The target is an XRE family transcriptional regulator from Bacilli.

Target sequence: MNEIENITVGAVLKRLRKSLKLSQEELAHRSSLDRTYISMMERNIKQPTITTIFLLSDGLEIKPSEFVQLLENEFKEYNIKRTTV

Starting antibody Fv, numbered sequentially along each chain: VH: QVQLVQSGAEVKKPGASVKVSCKASGYDFTYSFIHWVRQAPGQGLEWMGYISVRRNTTSYHQNFKDRVTMTRDTSISTAYMELSRLRSDDTAVYYCARISELLPDSEDGNIWGQGTTVTVSS VL: DIVMSQSPSSLSASVGDRVTITCKSSQSVSYDDNEFDFLAWYQQKPGKSPKLLIYWASNRVSGVPDRFSGSGSGTDFTLTISSLQPEDFATYYCQQSYDGYTFGQGTKLEIK

Computed backbone of the complex, before any changes:
């Protein structure tokens, strides 16, 4: 069993954007987000908020639930575990 | 059950217009691209265009863009294709299809209507 | 338009045969250094709507028998049926979605 502290969106987001043949700039425009933020998420430097997942999903023309389902499948071998203080 | 159900057969004279409907059920129509594809008797498939339901934007093949209009009504989950200035070589079966670029293997990722026969004759 | 050329236009084969259908595009249908081929294969039986078999050149739709396989990249693509069954006699179309949508002219597969 693998443990991970953070889910990351980069692989799924990049795959979805490329499937629509969108540049990062085009997806940013569709989603009302900053291109730099898209780039950082694709590189797993920034985590999206739930609101950001909804904005990305609108720009990708999929349901937010479908985006999250793709994330679930991407990380199916991991258990999320956080260390509390 | 996911399905697209099209309007019935049409017989038209040259110069007329036809409007074919495509009603979706069993999936969220607002998150779809609806394509229109026709097939003349004994011929192959010919892509006409699509409409993005969510964005209400269209993309038409050059051969049809002066004569085709694709629309949708989300309140009744229905897409429409209207072809004007009909000619005898527009005689074909007209299909609507829900095609997902992102999720082609999902249960609703590739669904075709039953086809609508349009016959154009004098 | 990207022109899609299928070969052969028709063929006759027996149940159990291995069949290969090719599709060539007039320009590359690959995105991002051949990571993503916008090429699909459809099956159509007389009087029926087309059915998607293969997407992204080599990915089989769930429920499609594993005797169907797709291969190729860029401009040259192949659909292979490893052991024909009676229900496989149909017309097959390749289709690109890289720039617009274009179907090949079709390959009619008939029983010998």
């Amino acid at each position: 069993m693998n443990e991970i502290e953070n889910i990351t969106v980069g692989a799924v987001l990049k795959r979805l954007r490329k499937s629509l043949k969108l540049s990062q700039e085009e997806l940013a425009h569709r989603s009302s987000l900053d291109r730099t933020y898209i780039s950082m998420m694709e590189r797993n430097i920034k985590q999206p908020t739930i609101t950001t997942i909804f904005l990305l999903s609108d720009g990708l023309e999929i349901k937010p639930s479908e985006f999250v389902q793709l994330l679930e499948n991407e990380f199916k071998e991991y258990n999320i575990k956080r260390t509390t203080v | 059950q996911v399905q697209l159900v099209q309007s019935g057969a049409e017989v038209k004279k040259p110069g007329a217009s036809v409007k074919v409907s495509c009603k979706a059920s069993g999936y969220d129509f607002t998150y779809s691209f609806i394509h229109w594809v026709r097939q003349a008797p004994g011929q192959g498939l010919e892509w006409m265009g699509y409409i993005s339901v969510r964005r209400n934007t269209t993309s038409y093949h050059q051969n049809f863009k002066d004569r085709v209009t694709m629309t949708r009504d989300t309140s009744i989950s229905t897409a429409y294709m209207e072809l004007s200035r009909l000619r005898s070589d527009d005689t074909a079966v007209y299909y609507c299809a829900r095609i997902s670029e992102l999720l082609p293997d999902s249960e609703d990722g590739n669904i075709w209507g039953q086809g609508t026969t349009v016959t154009v004759s004098s | 338009d990207i022109v899609m050329s299928q070969s052969p236009s028709s063929l006759s084969a027996s149940v159990g045969d291995r069949v290969t259908i090719t599709c060539k595009s007039s320009q590359s249908v690959s995105y991002d250094d051949n990571e993503f081929d916008f090429l699909a294969w459809y099956q159509q039986k007389p009087g029926k709507s087309p059915k998607l078999l293969i997407y992204w050149a080599s990915n089989r739709v769930s429920g499609v028998p594993d005797r169907f396989s797709g291969s190729g990249s860029g401009t040259d693509f192949t659909l292979t049926i490893s052991s024909l069954q009676p229900e496989d006699f149909a017309t097959y179309y390749c289709q690109q979605s890289y720039d617009g949508y274009t179907f090949g002219q079709g390959t009619k597969l008939e029983i010998k």

All structures and effects on binding described here come from computed models of the complex, not from measurements.

## Round 1: light F36->S

The edit light F36->S replaces an aromatic ring in CDR-L1 with a small polar group. The starting design has no reliably modelled pose, so the contacts of light F36 are unknown. Predicted binding is about unchanged. The serine hydrogen-bonds to target R15, apparently too little to anchor the antibody, and the starting design remains the current lead.

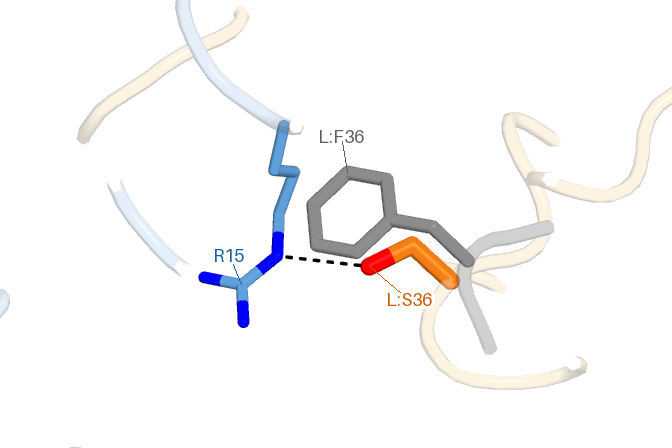
Light F36->S near target R15, with the old binder laid onto the new pose, the old side chain gray, the new one orange and target residues blue. Each close-up shows one of several predicted models, with close polar atoms joined by dashes; some don't hold up in repeat predictions, and the text doesn't count them.

## Round 2: heavy Y31->W

In CDR-H1, heavy Y31->W enlarges an aromatic residue whose contacts are also undefined. Predicted affinity stays roughly level. The model still cannot place the antibody with confidence, so little is learned about this position, and the edit is dropped.

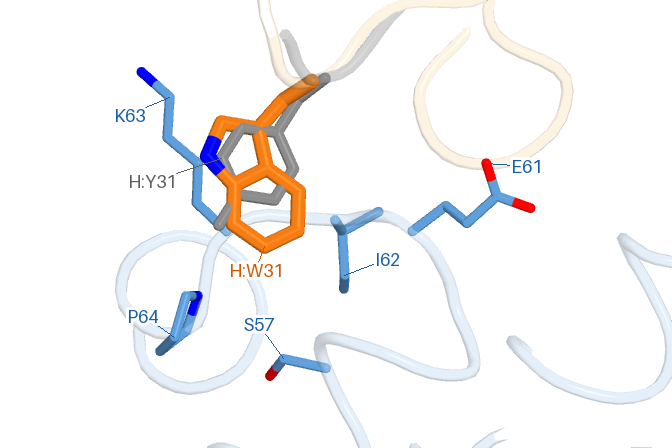
Heavy Y31->W with target S57, E61, I62, K63 and P64.

## Round 3: heavy S100->N and light Y31->D

This round pairs heavy S100->N in CDR-H3 with light Y31->D in CDR-L1. Neither old residue has a dependable position against the target. The result is a predicted gain, and both edits enter the current lead. Light D31 lies against target K18 and forms a salt bridge with it, while heavy N100 only grazes target E66. The charge pair is a plausible contributor, but neither edit is tested alone, so the credit cannot be divided.

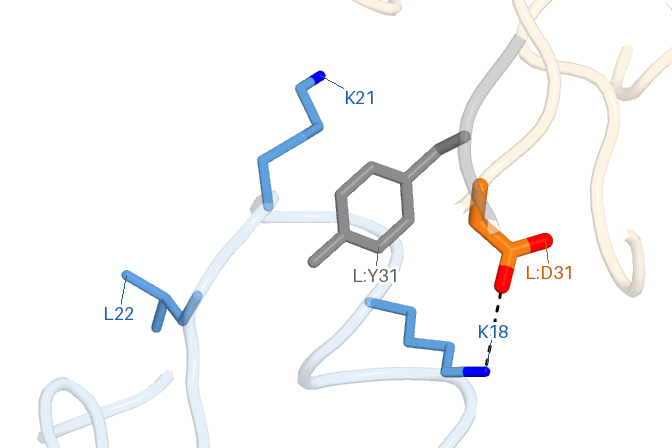
Light Y31->D with target K18, K21 and L22.

## Round 4: heavy L102->Q

Heavy L102->Q puts an amide in CDR-H3, where leucine sits among target L16, S19, L20, L60 and I62. Predicted affinity rises, and the edit is kept. Glutamine still contacts target L16, L20 and I62 and adds hydrogen bonds to the backbone of target L16 and L60. Even a hydrophobic patch can expose polar backbone groups, and glutamine probably suits this one because it can both pack and pair with them.

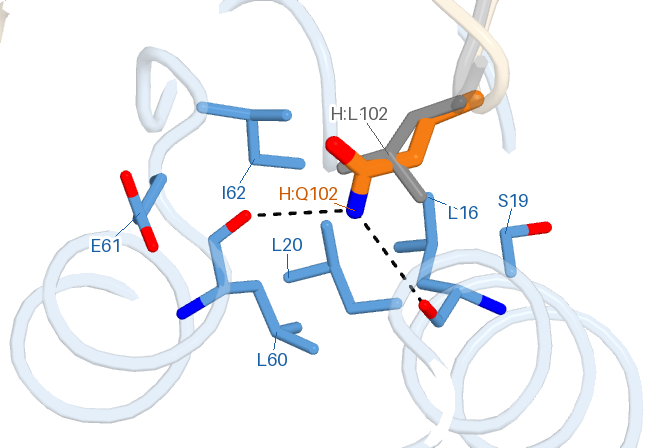
Heavy L102->Q among target L16, S19, L20, L60, E61 and I62.

## Round 5: heavy R55->L

Heavy R55->L removes a charge from CDR-H2. The arginine rests against target R30 and E61, forming a salt bridge with the glutamate but sitting close to the like charge of R30. A large predicted loss follows, and the edit is discarded. The variant has no reliable pose. Any relief from repulsion seems outweighed by losing a long side chain with a polar tip.

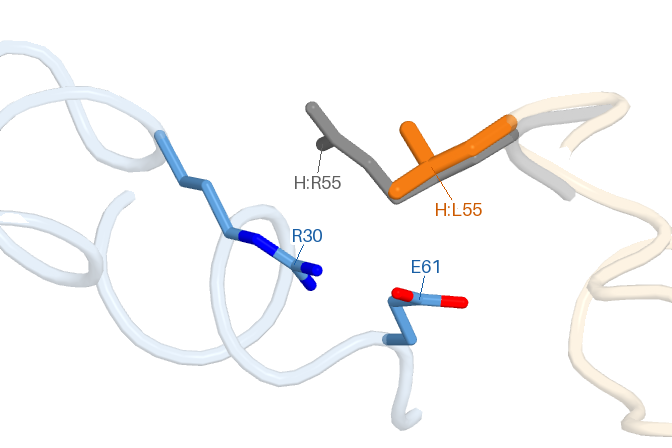
Heavy R55->L beside target R30 and E61.

## Round 6: heavy D28->N

The edit heavy D28->N neutralizes a CDR-H1 aspartate that makes only glancing contact with target K63. Predicted binding is reduced, so the aspartate stays. Asparagine brushes the same lysine, and the contacts do not explain the difference. A longer-range attraction between opposite charges may have been lost.

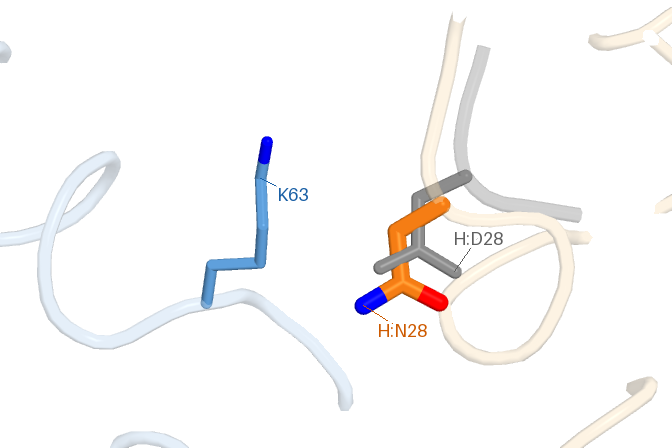
Heavy D28->N near target K63.

## Round 7: light F36->N

Light F36->N changes a ring that, in the current lead, lies against target R15. The edit is predicted to destabilize the complex and is not kept. Asparagine hardly reaches the arginine, and distant contacts rearrange: heavy Q102, for example, gains a hydrogen bond to target S19 but loses its contact with target L20 and its bond to the L60 backbone. Now that there is a defined pose, the ring may help to steady it.

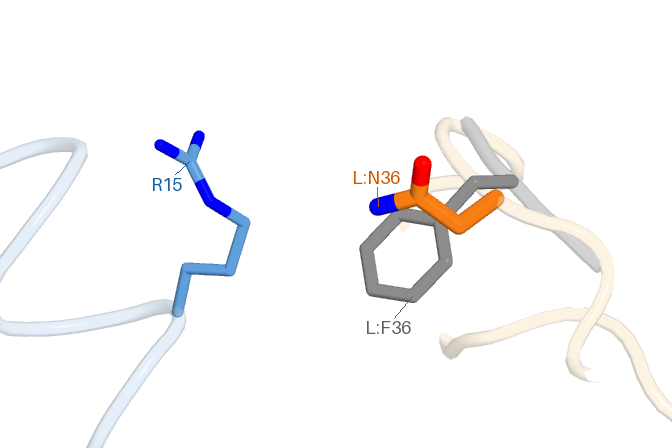
Light F36->N near target R15, with the old binder laid onto the new pose.

## Round 8: light F38->H

Also in CDR-L1, light F38->H replaces a phenylalanine that touches target K18 and S19. Predicted binding is essentially unchanged, and the current lead stands. Histidine makes no consistent target contact, heavy R55 loses its salt bridge to target E61, and light D31 no longer packs against target K18. These losses do not account for the level result, though they suggest some contacts are dispensable.

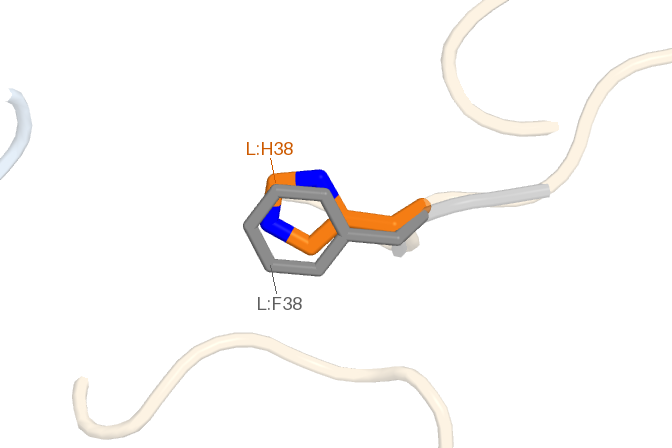
Light F38->H, with the old binder laid onto the new pose and no target residue close enough to draw.

## Round 9: heavy R55->E

Heavy R55->E reverses the charge of the side chain lying against target R30 and E61. Predicted affinity falls sharply, and arginine is retained. No trustworthy pose emerges. Glutamate could in principle pair with target R30, but repulsion from target E61 probably dominates.

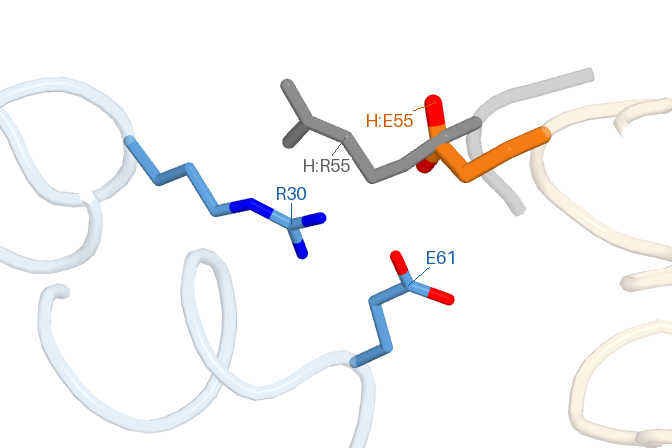
Heavy R55->E with target R30 and E61.

## Round 10: heavy Y31->A

In the current lead, heavy Y31 lies across target E61, I62 and K63, and heavy Y31->A trims it to a methyl group. The predicted loss is large, so the edit is set aside. The antibody can no longer be placed reliably, which suggests that the broad ring helps to seat it on this target loop.

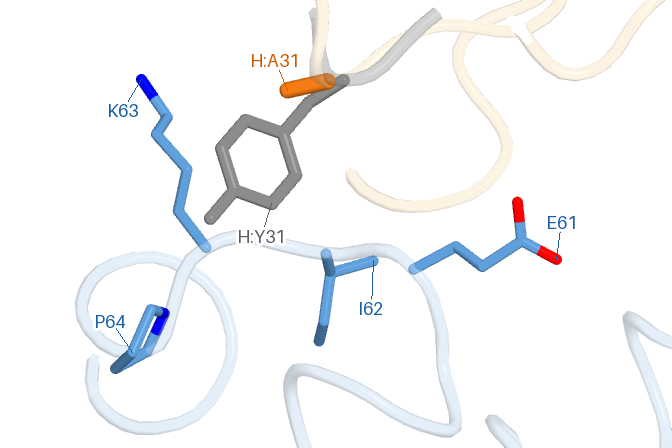
Heavy Y31->A with target E61, I62, K63 and P64, the variant laid onto the earlier design's pose.

## Round 11: heavy S52->R

Heavy S52->R swaps a CDR-H2 serine, hydrogen-bonded to target E61, for a long cation. Predicted binding is reduced, and serine stays. The new arginine forms a salt bridge with target E61 but also approaches the positive target R30, which heavy R55 no longer packs against. Crowding and repulsion probably cost more than the salt bridge returns.

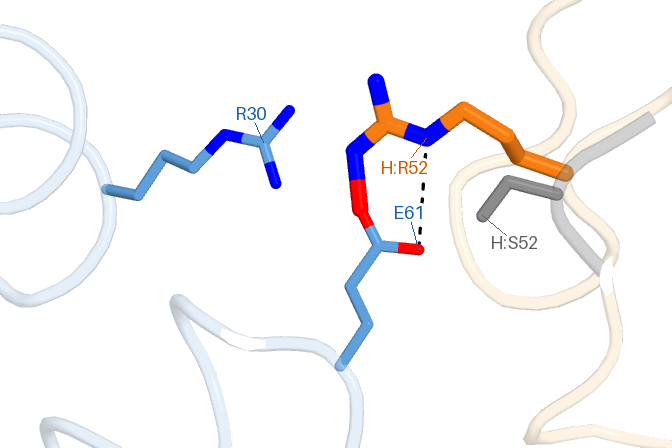
Heavy S52->R beside target R30 and E61.

## Round 12: heavy Y31->V

With heavy Y31->V, a branched hydrophobic residue replaces the ring spanning target E61, I62 and K63. This is predicted to destabilize the complex greatly and is not adopted. Valine reaches target E61 and I62 but not K63, and the pose shifts: heavy F33 leaves target L20 for R30 and G59, and heavy S52 loses its hydrogen bond to target E61. Like alanine, valine appears too small to hold the arrangement.

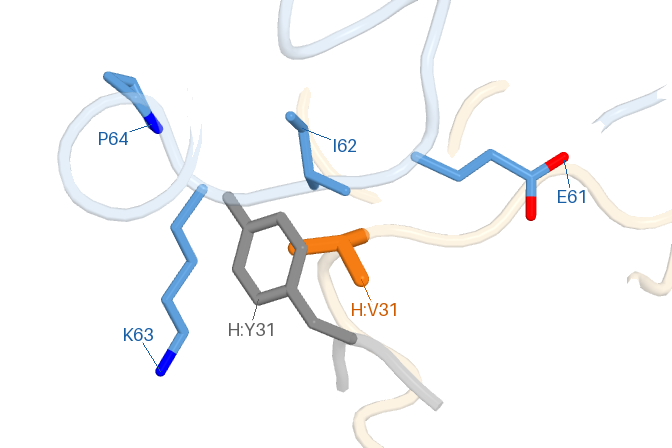
Heavy Y31->V with target E61, I62, K63 and P64.

## Round 13: heavy S52->D

Heavy S52->D puts a carboxylate in place of the hydroxyl bonded to target E61. Predicted affinity falls steeply, leaving the current lead as it is. The aspartate sits near that glutamate, so a hydrogen bond likely gives way to repulsion. Together with the arginine result, this points to a small, neutral donor here.

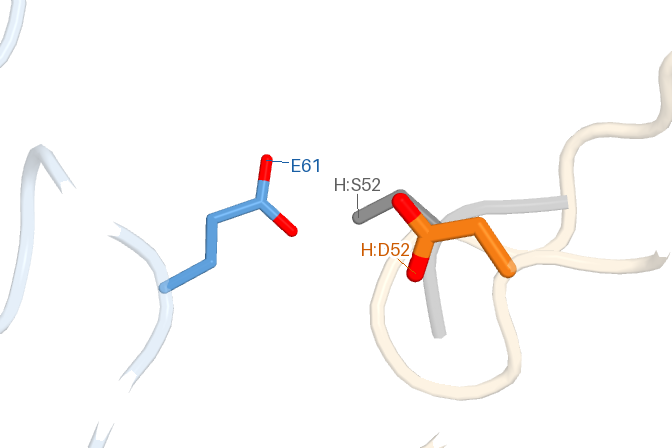
Heavy S52->D next to target E61.

## Round 14: heavy Q102->Y

The edit heavy Q102->Y replaces the glutamine that contacts target L16, L20 and I62 and bonds to the backbone of target L16 and L60. The outcome is a predicted loss, and glutamine remains. Tyrosine packs against target L16, S19, L20 and I62 but makes neither backbone bond. As with the original leucine, packing alone seems to be worth less than packing combined with those bonds.

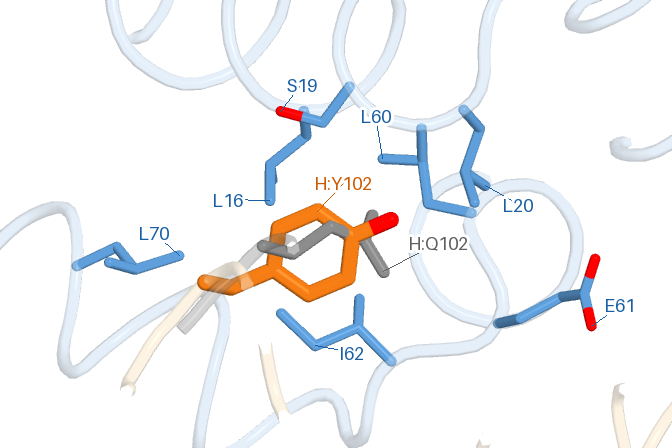
Heavy Q102->Y among target L16, S19, L20, L60, E61, I62 and L70.

## Round 15: heavy R54->K and heavy R55->D

Heavy R54->K and heavy R55->D alter neighbors in CDR-H2. The first arginine forms a salt bridge with target D58 and touches target E61, while the second contacts target R30 and E61. Predicted binding is greatly reduced, and neither edit is carried forward. The pose becomes uncertain. An acid near target E61 is a likely cause, but this pair cannot separate the two effects.

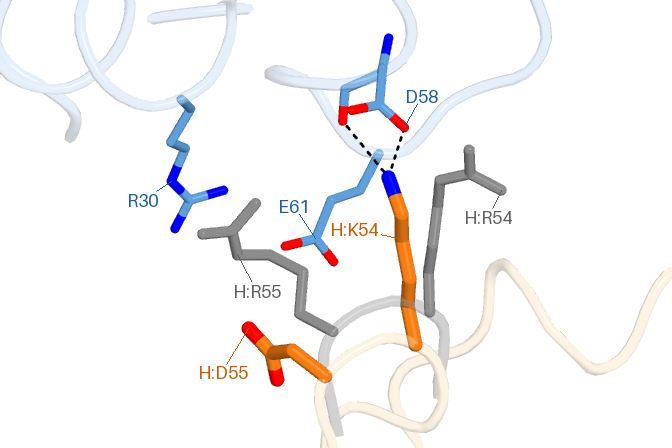
Heavy R54->K and heavy R55->D with target R30, D58 and E61.

## Round 16: heavy R55->D

Here heavy R55->D comes alone, replacing the arginine paired with target E61. It brings a large predicted loss and is rejected. Again the model finds no dependable pose, consistent with repulsion from target E61. This edit is enough to account for the previous result, leaving the effect of lysine at heavy 54 unknown.

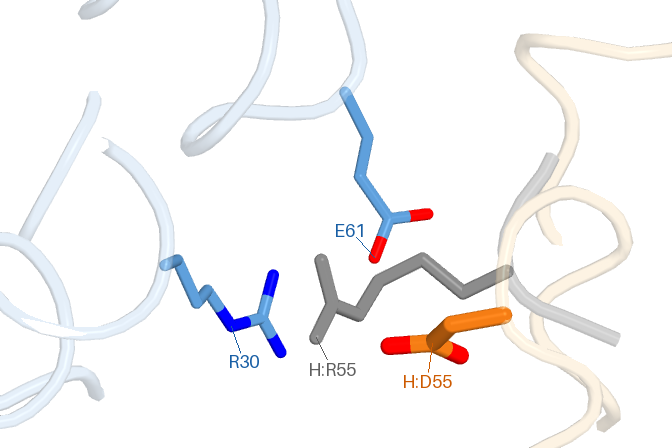
Heavy R55->D beside target R30 and E61.

## Round 17: heavy R55->Y

Heavy R55->Y substitutes a neutral, polar aromatic residue for the arginine against target R30 and E61. Predicted affinity falls, though less than with leucine or the acids, and arginine stays. Tyrosine keeps both packing contacts and hydrogen-bonds to the backbone of target D58. Length and a polar tip seem to preserve the pose, while positive charge may add an advantage near the target's acids.

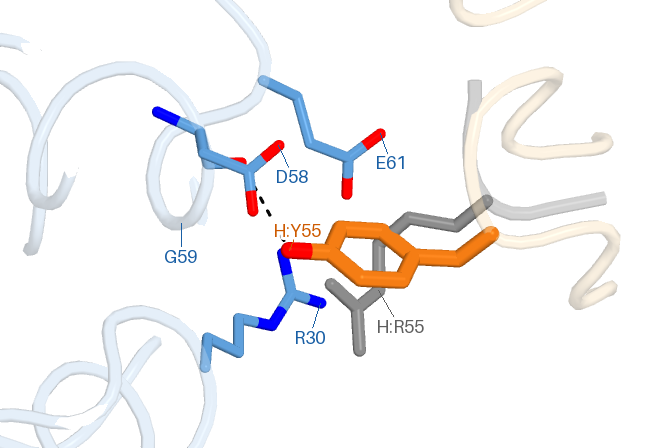
Heavy R55->Y with target R30, D58, G59 and E61.

## Round 18: heavy N110->Q

Heavy N110->Q adds a methylene group to a CDR-H3 residue that has no lasting contact with the target. Predicted binding is greatly improved, and the edit joins the current lead. Glutamine makes no lasting contact either. Elsewhere, heavy Q102 gains a hydrogen bond to the backbone of target E61, heavy L103 meets target I62, and light F36 takes over packing against target K18 from light D31. Direct contacts cannot explain the effect, which may arise from a change in how CDR-H3 sits.

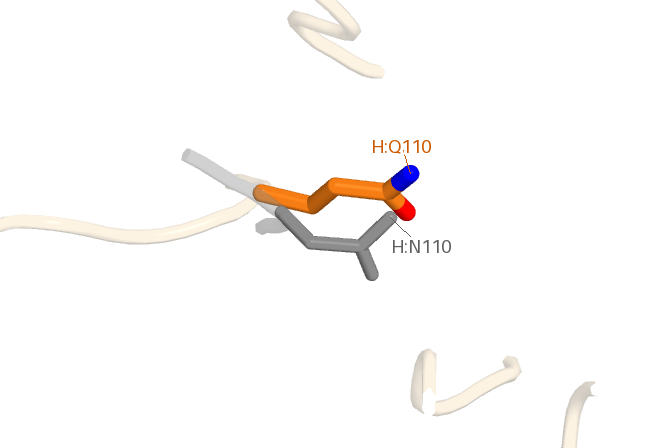
Heavy N110->Q, with no target residue close enough to draw.

## The resulting design

The best design overall carries heavy S100->N, heavy L102->Q, heavy N110->Q and light Y31->D. It shows a large predicted gain over the start, although its modelled interface is only moderately confident.

Final sequence: VH: QVQLVQSGAEVKKPGASVKVSCKASGYDFTYSFIHWVRQAPGQGLEWMGYISVRRNTTSYHQNFKDRVTMTRDTSISTAYMELSRLRSDDTAVYYCARINEQLPDSEDGQIWGQGTTVTVSS VL: DIVMSQSPSSLSASVGDRVTITCKSSQSVSDDDNEFDFLAWYQQKPGKSPKLLIYWASNRVSGVPDRFSGSGSGTDFTLTISSLQPEDFATYYCQQSYDGYTFGQGTKLEIK

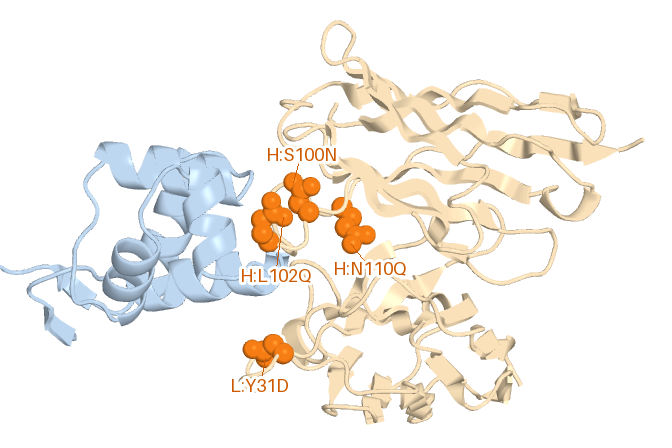
The whole final complex, with the target pale blue, the binder pale orange and side chains that differ from the start as orange spheres.

## What the predictions favor

The heavy chain gathers around the target loop from E61 to K63. There the predictions favor a broad aromatic ring at heavy 31, a small neutral hydrogen-bond donor at heavy 52, and arginine at heavy 55, even though its salt bridge is absent from the final model. Heavy R54 pairs with target D58, and aspartate is preferred to asparagine at heavy 28.

At the target's hydrophobic patch, they favor glutamine at heavy 102, which in the final model packs against target L16, L20 and I62 while bonding to the backbone of target L60 and E61. Heavy F33 and L103 add packing nearby, and glutamine at heavy 110 appears to help indirectly.

The target's basic stretch is met by acids and rings. Light D31 pairs with target K18, light D33 and E35 with target K14 and K18, and heavy E101 with target K21, while light F36 and W56 lie against target R15. Of these, only light 31 and 36 were edited. Nearby light 38 tolerates histidine.

The predictions argue most strongly against acids at heavy 52 or 55, leucine at heavy 55 and small side chains at heavy 31. They also disfavor arginine at heavy 52, tyrosine at heavy 55, asparagine at light 36, and residues at heavy 102 that pack without bonding to the target backbone.